The target is a C-type lectin domain-containing protein from Anas platyrhynchos.

Target sequence: KERKKERKKERKKERKKERKKERKKERKKERKRSKLEYEHWRELKCCPEGWRPFQESCYYFSDDQMPWDKSQQNCSRMGSQLVVINTKAEQDFLYKEIGRQMKYKQHNINIYIGLRAQEVGQWHWADQTPYNVTAAFWRRGEPSDDPNELCVVISYQKDVFRNWNDVPCRIPSYRICENAAETL

Starting minibinder sequence: MLYRAIRAKVRIRGDELTIIFKRDGRIYELIASLRYYRPRTEEELARFVMRVINREMEKGRLVA

A model of the two together, with the target as the first chain:
């Protein structure tokens, strides 16, 4: 009885020692993984403070509202432009990021993008990228043929991915600015 | 304050961080010290790199 008790105590001691050794090994591995290993050249995508990275660009989500022309001017002052949305991946990123923004808690958020028309149906991107209707994310039934609605917002609603809407250019709205990095 | 996205190449040897980036058609090289602050993640490093670049630009110290 006492020999069995002593052997059980010894096995428990050995298991404790083995678990301690295993945890030490895991902590060393964890410290190694958290250490930056940049001894060789590595590419690093850097955005200004407060801007969100995605692919080759950085994005700014404003906390103030203004008409389209002032929105474009404010983006330009930051060396950027109103966002140009060329791909589904970019639209998806913006959709998800708008939903994360604490400042957009209110219902039915409007956010200017860099799409505008001079006349009904003549859409132009701010960076002169050709407009492509097959790469557009209009809300169902948009754009309208209203000659007074020549600017485009993301009209954000939860669970509505296709969310572009044409609006009068003078309405105050939030904005998304985009800045692309030069490549080496 | 300059609000520019940067695609940089970086290297860390000891406490020496080397930053190479292109801006307005010119290639720049900066060297920064990690002696008193060492980023632990890629995100922290990217933010630190931007701060170094912006500080050097504000001081007029960038050399191609």
């Amino acid at each position: 009885k006492e020999r069995k008790k002593e052997r059980k105590k010894e096995r428990k001691k050995e298991r404790k020692k083995e678990r301690k050794k295993e945890r030490k090994k895991e902590r060393k591995k964890e410290r190694k993984r958290s250490k930056l290993e940049y001894e060789h050249w590595r590419e690093l995508k850097c955005c200004p403070e407060g801007w969100r990275p995605f692919q080759e660009s950085c994005y700014y989500f404003s906390d103030d509202q203004m008409p389209w022309d002032k929105s474009q001017q404010n983006c330009s002052r930051m060396g950027s432009q109103l966002v140009v949305i060329n791909t589904k991946a970019e639209q998806d990123f913006l959709y998800k990021e708008i939903g994360r923004q604490m400042k957009y808690k209110q219902h039915n958020i409007n956010i200017y993008i860099g799409l505008r028309a001079q006349e009904v149906g003549q859409w132009h991107w701010a960076d002169q990228t050709p407009y492509n209707v097959t790469a557009a994310f209009w809300r169902r039934g948009e754009p309208s043929d209203d000659p007074n609605e020549l600017c485009v917002v993301i009209s954000y609603q939860k669970d509505v991915f296709r969310n572009w809407n044409d609006v009068p250019c003078r309405i105050p709205s939030y904005r998304i600015c985009e800045n692309a990095a030069e490549t080496l | 304050m300059l609000y520019r996205a940067i695609r940089a190449k970086v290297r860390i040897r000891g406490d020496e961080l080397t930053i190479i980036f292109k801006r307005d058609g010119r290639i720049y090289e900066l060297i920064a010290s990690l002696r008193y602050y060492r980023p632990r993640t890629e995100e922290e490093l990217a933010r630190f790199v931007m701060r170094v670049i912006n500080r050097e630009m504000e001081k007029g110290r960038l050399v191609a």

All structures and outcomes here come from computation, not from experiment.

With R7P applied to the starting design, which serves as the reference, binding is predicted to be greatly reduced. Binder Arg7 sits in the first strand, where it rests against target Glu43 and forms salt bridges with Glu43 and Glu56. With proline there, the binder cannot be placed reliably on the target. The flanking binder residues, Ile6 and Ala8, hydrogen-bond to the backbone of a target strand. Proline restricts backbone geometry and lacks an amide hydrogen, so it probably distorts this pairing as well as removing the charge.

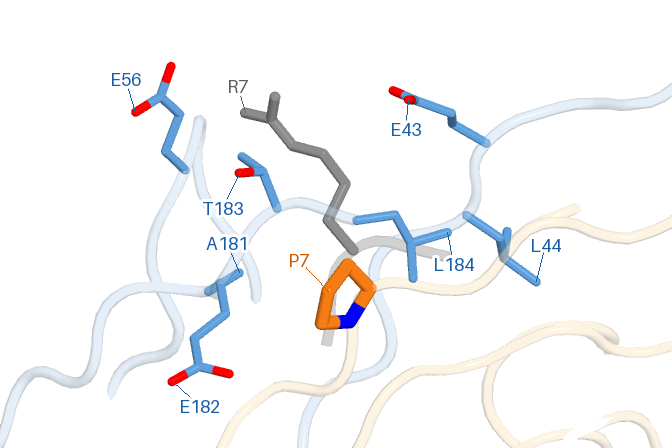
R7P, with the old side chain in gray, the new one in orange and target residues, including Glu43 and Glu56, in blue. In every panel, a dashed line is a polar contact in that particular model; only those that persist from model to model count as bonds in the text.

I6F gives a worse predicted binder than the reference. Phenylalanine keeps the backbone hydrogen bond to target Cys46 and adds packing against it. Elsewhere, binder Arg7 gains a backbone hydrogen bond to target Glu182 as binder Asp24 loses its own. The ring may shift how the binder sits, though the contacts do not clearly explain the decline.

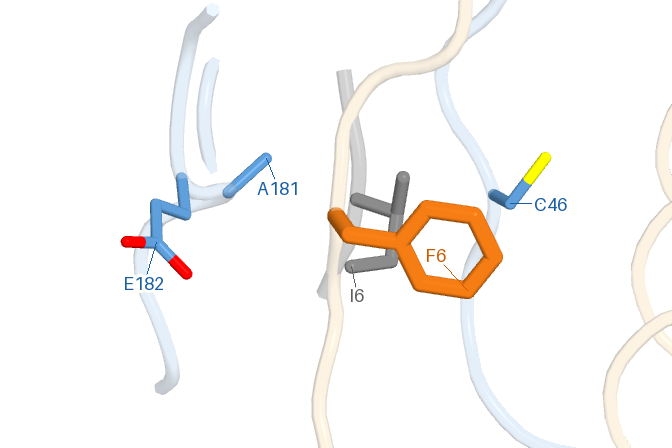
I6F beside target Cys46, Ala181 and Glu182.

For A8N, the computed call is far worse. Binder Ala8 pairs backbone to backbone with target Leu44, whereas the variant has no dependable bound arrangement. Asparagine is larger and more polar than alanine and is often unfavorable in strands, so it may crowd the interface or unsettle the pairing.

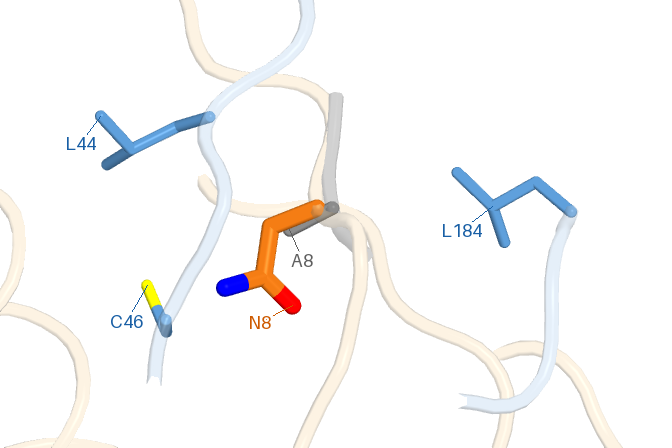
A8N with target Leu44, Cys46 and Leu184.

With I12R applied, binding is expected to stay about the same, and the reference stands. At this position, further along the binder's first strand, both residues hydrogen-bond to the backbone of target Tyr38 and lie against that residue. The backbone bond needs no particular side chain, and arginine's hydrocarbon stem can plausibly stand in for isoleucine.

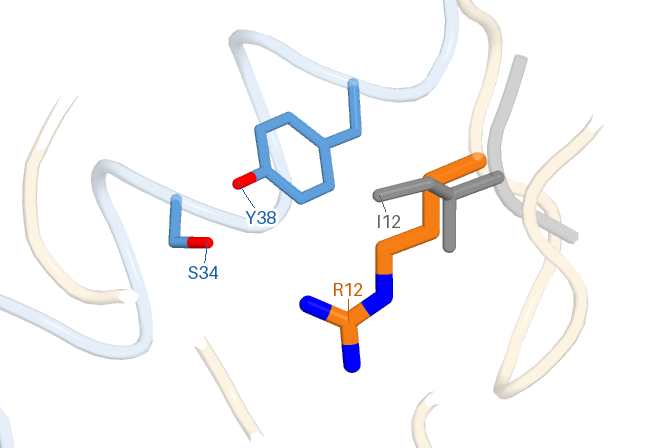
I12R near target Ser34 and Tyr38.

V49W makes a far worse binder in the prediction. Val49, on the binder's helix, nestles against target Leu44 and Cys46, the same residues whose backbones pair with the binder's first strand. With tryptophan, no credible complex emerges. Its double ring is probably too large for a space that valine fits closely.

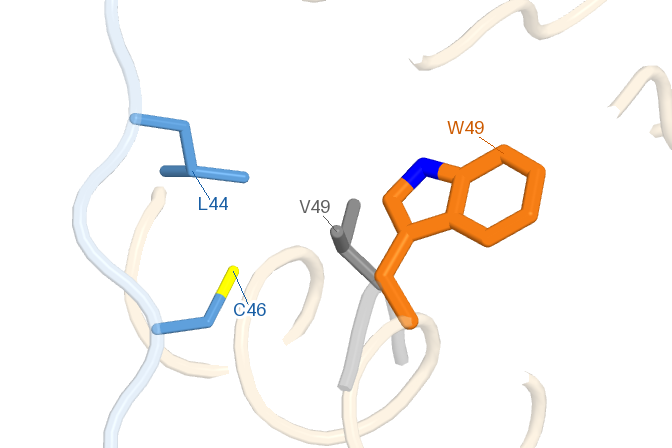
V49W alongside target Leu44 and Cys46.

For Y3F, the predicted call is no real difference. Binder Tyr3, in the loop before the first strand, leans on target Met78, and phenylalanine does likewise. A backbone hydrogen bond to target Asn179 disappears without evident cost. The ring seems to do the useful work, with the hydroxyl dispensable.

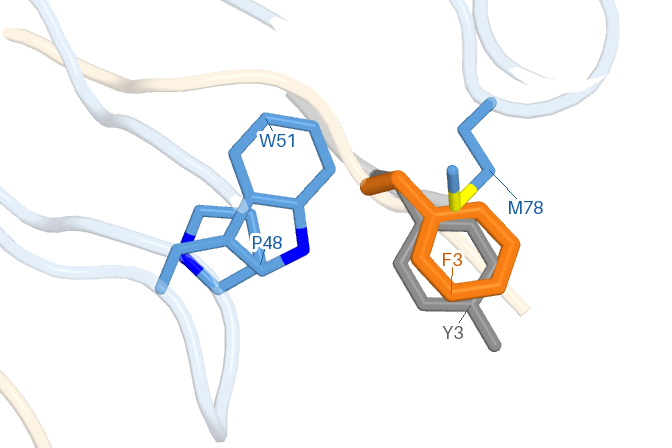
Y3F among target Pro48, Trp51 and Met78.

With T18S applied, modelled binding is maintained. Thr18, in the binder's second strand, touches target Trp41, and the smaller serine still reaches it. Threonine's extra methyl group apparently contributes little.

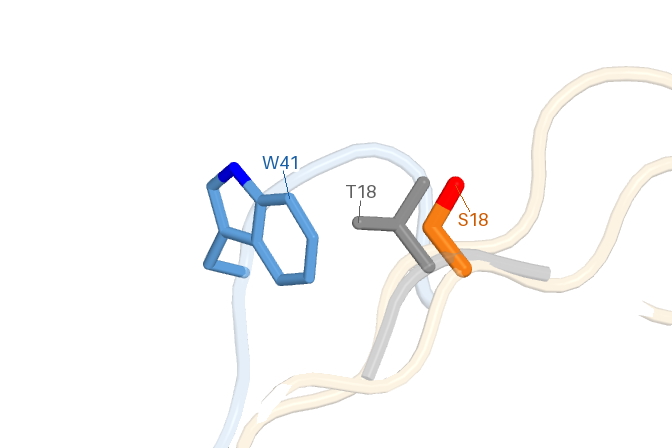
T18S next to target Trp41.

L45F brings essentially no change in predicted binding. Leu45, on the binder's helix, meets a hydrophobic patch of target Leu36, Tyr38 and Leu44. Phenylalanine loses Leu36 but keeps the other two, which suggests that either nonpolar side chain covers the patch adequately. The starting design remains the reference.

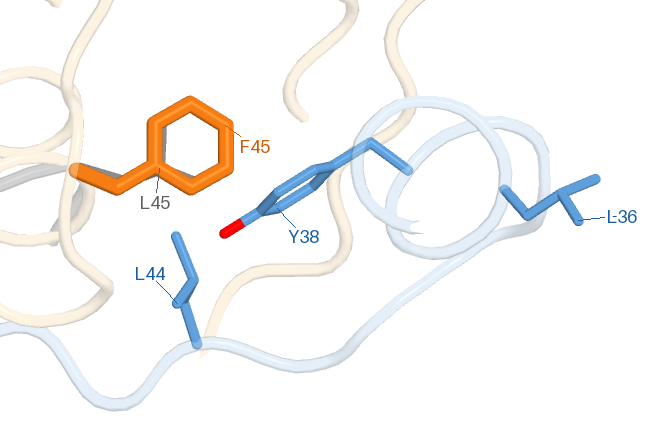
L45F with target Leu36, Tyr38 and Leu44.

For R7S together with D24G, the computed call is better. Serine gives up the salt bridges from binder Arg7 to target Glu43 and Glu56 and only grazes the target. Asp24, in a binder loop, places a negative charge near target Glu182; glycine removes that charge and keeps the backbone hydrogen bond to the same residue. Relief of repulsion is a plausible explanation, but neither mutation is tested alone, so neither can take the credit. The result also suggests that R7P suffers from the proline itself more than from the missing salt bridges. Both mutations are carried forward in the new reference.

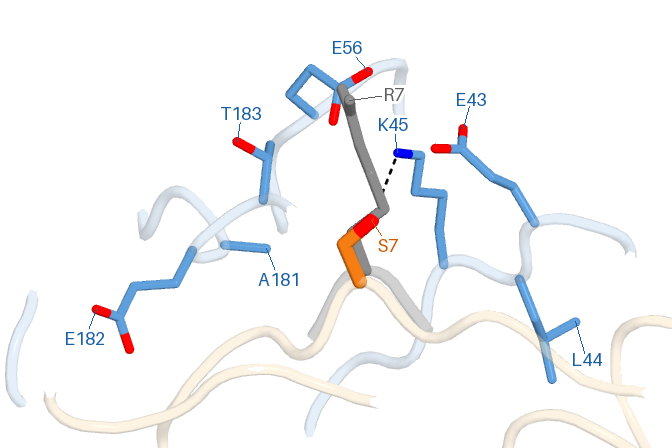
R7S amid target residues including Glu43, Lys45, Glu56 and Glu182.

With I6W and K9Y applied to this reference, predicted binding falls sharply. Tryptophan preserves the backbone bond to target Cys46, and tyrosine settles against target Glu43 and Leu184, where binder Lys9 makes only glancing contacts. However, backbone hydrogen bonds from binder Ala5 to target Asn179 and from binder Gly25 to target Glu182 are lost, although binder Tyr3 gains one to Asn179. Two bulky rings on the pairing strand may displace the nearby loops. Their separate effects are unknown, but I6F also argues against a ring at position 6.

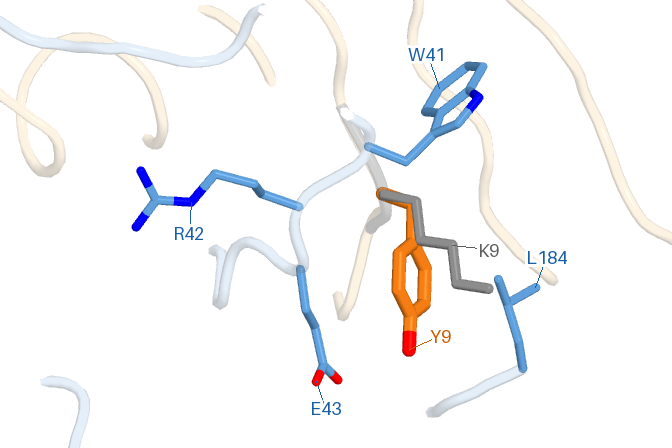
K9Y, with the old binder laid onto the new pose, near target Trp41, Arg42, Glu43 and Leu184.

Y3H with K22Y yields a worse predicted binder. Histidine only brushes target Met78, against which binder Tyr3 packs. In the second strand, tyrosine keeps the contact of binder Lys22 with target Leu184 and adds one with Glu182, while binder Gly25 loses its backbone bond to that glutamate. A salt bridge also appears between binder Glu43 and target Arg52. The smaller, more polar histidine may suit methionine poorly, but either mutation could be responsible, and neither is kept.

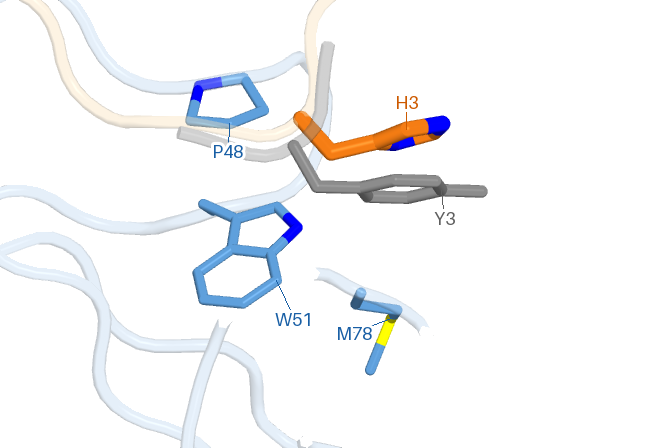
Y3H beside target Pro48, Trp51 and Met78.

For M57Y, the predicted call is better. Neither methionine nor tyrosine at this position on the binder's helix touches the target consistently, so direct contacts do not explain the gain. The differences appear elsewhere: binder Arg4 hydrogen-bonds to the backbone of target Gly79, binder Ala5 meets target Ala180, and binder Arg23 forms a salt bridge with target Glu182. Tyrosine may act indirectly, by adjusting the binder's own fold. M57Y joins R7S and D24G in the reference.

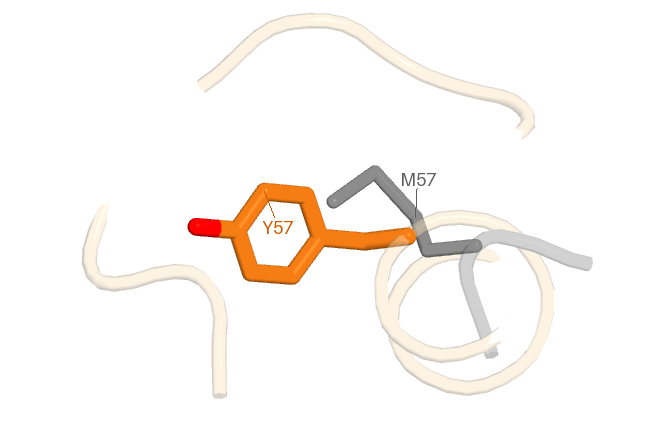
M57Y, with no target residue close enough to be drawn.

With T18Y applied, binding is predicted to hold steady. Tyrosine lies against target Trp41 as threonine does, and the chance to bring two aromatic rings together offers no evident benefit. Taken with T18S, this suggests a position tolerant of side-chain size. The reference keeps Thr18.

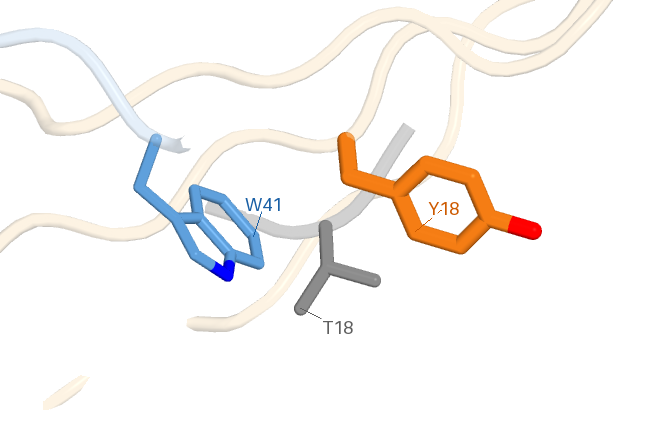
T18Y alongside target Trp41.

R23L produces a better predicted binder. Arg23, at the end of the binder's second strand, forms a salt bridge with target Glu182, which leucine scarcely reaches. Binder Arg4 takes over that salt bridge, giving up its hydrogen bond to target Gly79, and binder Lys22 now rests against Glu182 too. The glutamate thus keeps a positive partner, perhaps a better placed one, which shows why a lost contact should be judged along with whatever replaces it. This variant becomes the reference.

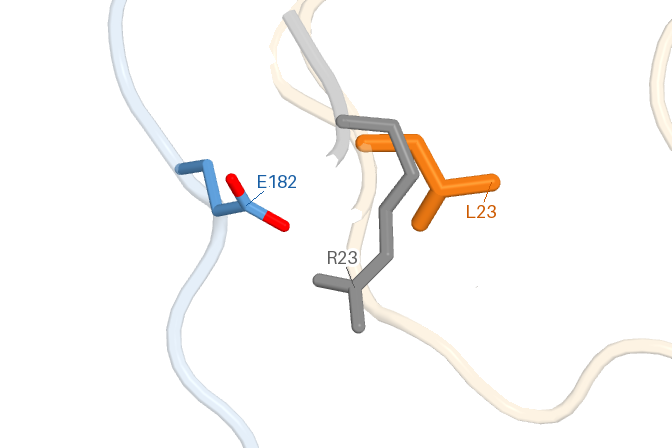
R23L near target Glu182.

For V49F, the computed call is worse. Phenylalanine still contacts target Leu44 and Cys46, as valine does, but binder Ala5 loses touch with target Ala180. The ring may push the helix outward enough to disturb the fit nearby. This agrees with the more severe effect of the still larger tryptophan, and Val49 is retained.

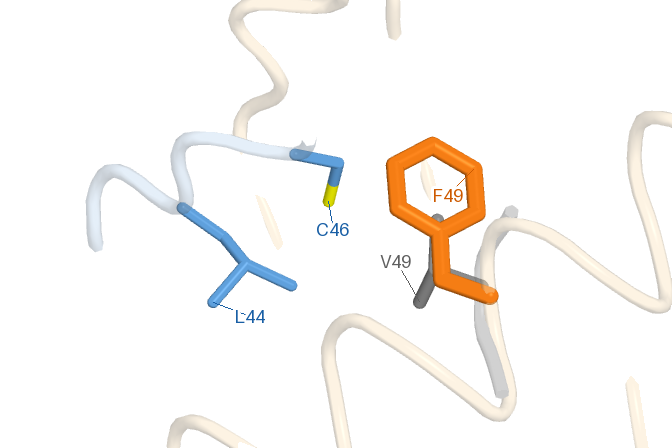
V49F with target Leu44 and Cys46.

The best design overall carries R7S, R23L, D24G and M57Y. It is predicted to bind far better than the starting design, and its interface is modelled with confidence.

Final sequence: MLYRAISAKVRIRGDELTIIFKLGGRIYELIASLRYYRPRTEEELARFVMRVINREYEKGRLVA

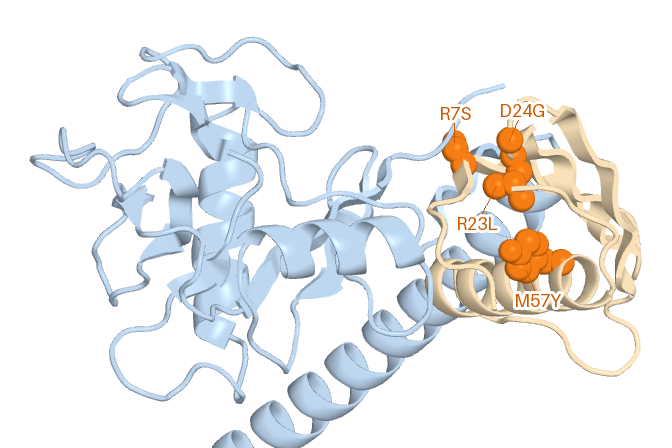
The whole final complex, with the target in pale blue, the binder in pale orange and the side chains that differ from the start as orange spheres.

Against this target, the predictions favor a binder built around backbone pairing, with binder Ile6, Ala8, Val10 and Ile12 bonded to target Cys46, Leu44, Arg42 and Tyr38, respectively. This strand fares best with an aliphatic residue at position 6 and a small one at 8, while position 12 accepts isoleucine or arginine. The binder's helix covers the same stretch with nonpolar side chains: leucine or phenylalanine at 45, a compact valine at 49, and Ala46 and Met50 alongside.

Around that core, the predictions favor tyrosine or phenylalanine at binder position 3 against target Met78, and allow serine, threonine or tyrosine at 18 against target Trp41. Near target Glu182, the preferred arrangement has backbone hydrogen bonds from binder Gly24 and Gly25, a positive partner in binder Arg4, and leucine at 23. Tyrosine is favored at 57, away from the interface. The mutations to avoid are proline at 7, asparagine at 8 and aromatic rings at 6 or 49. On the less certain evidence of paired mutations, the predictions also disfavor histidine at 3, tyrosine at 9 or 22, and a negative charge at 24.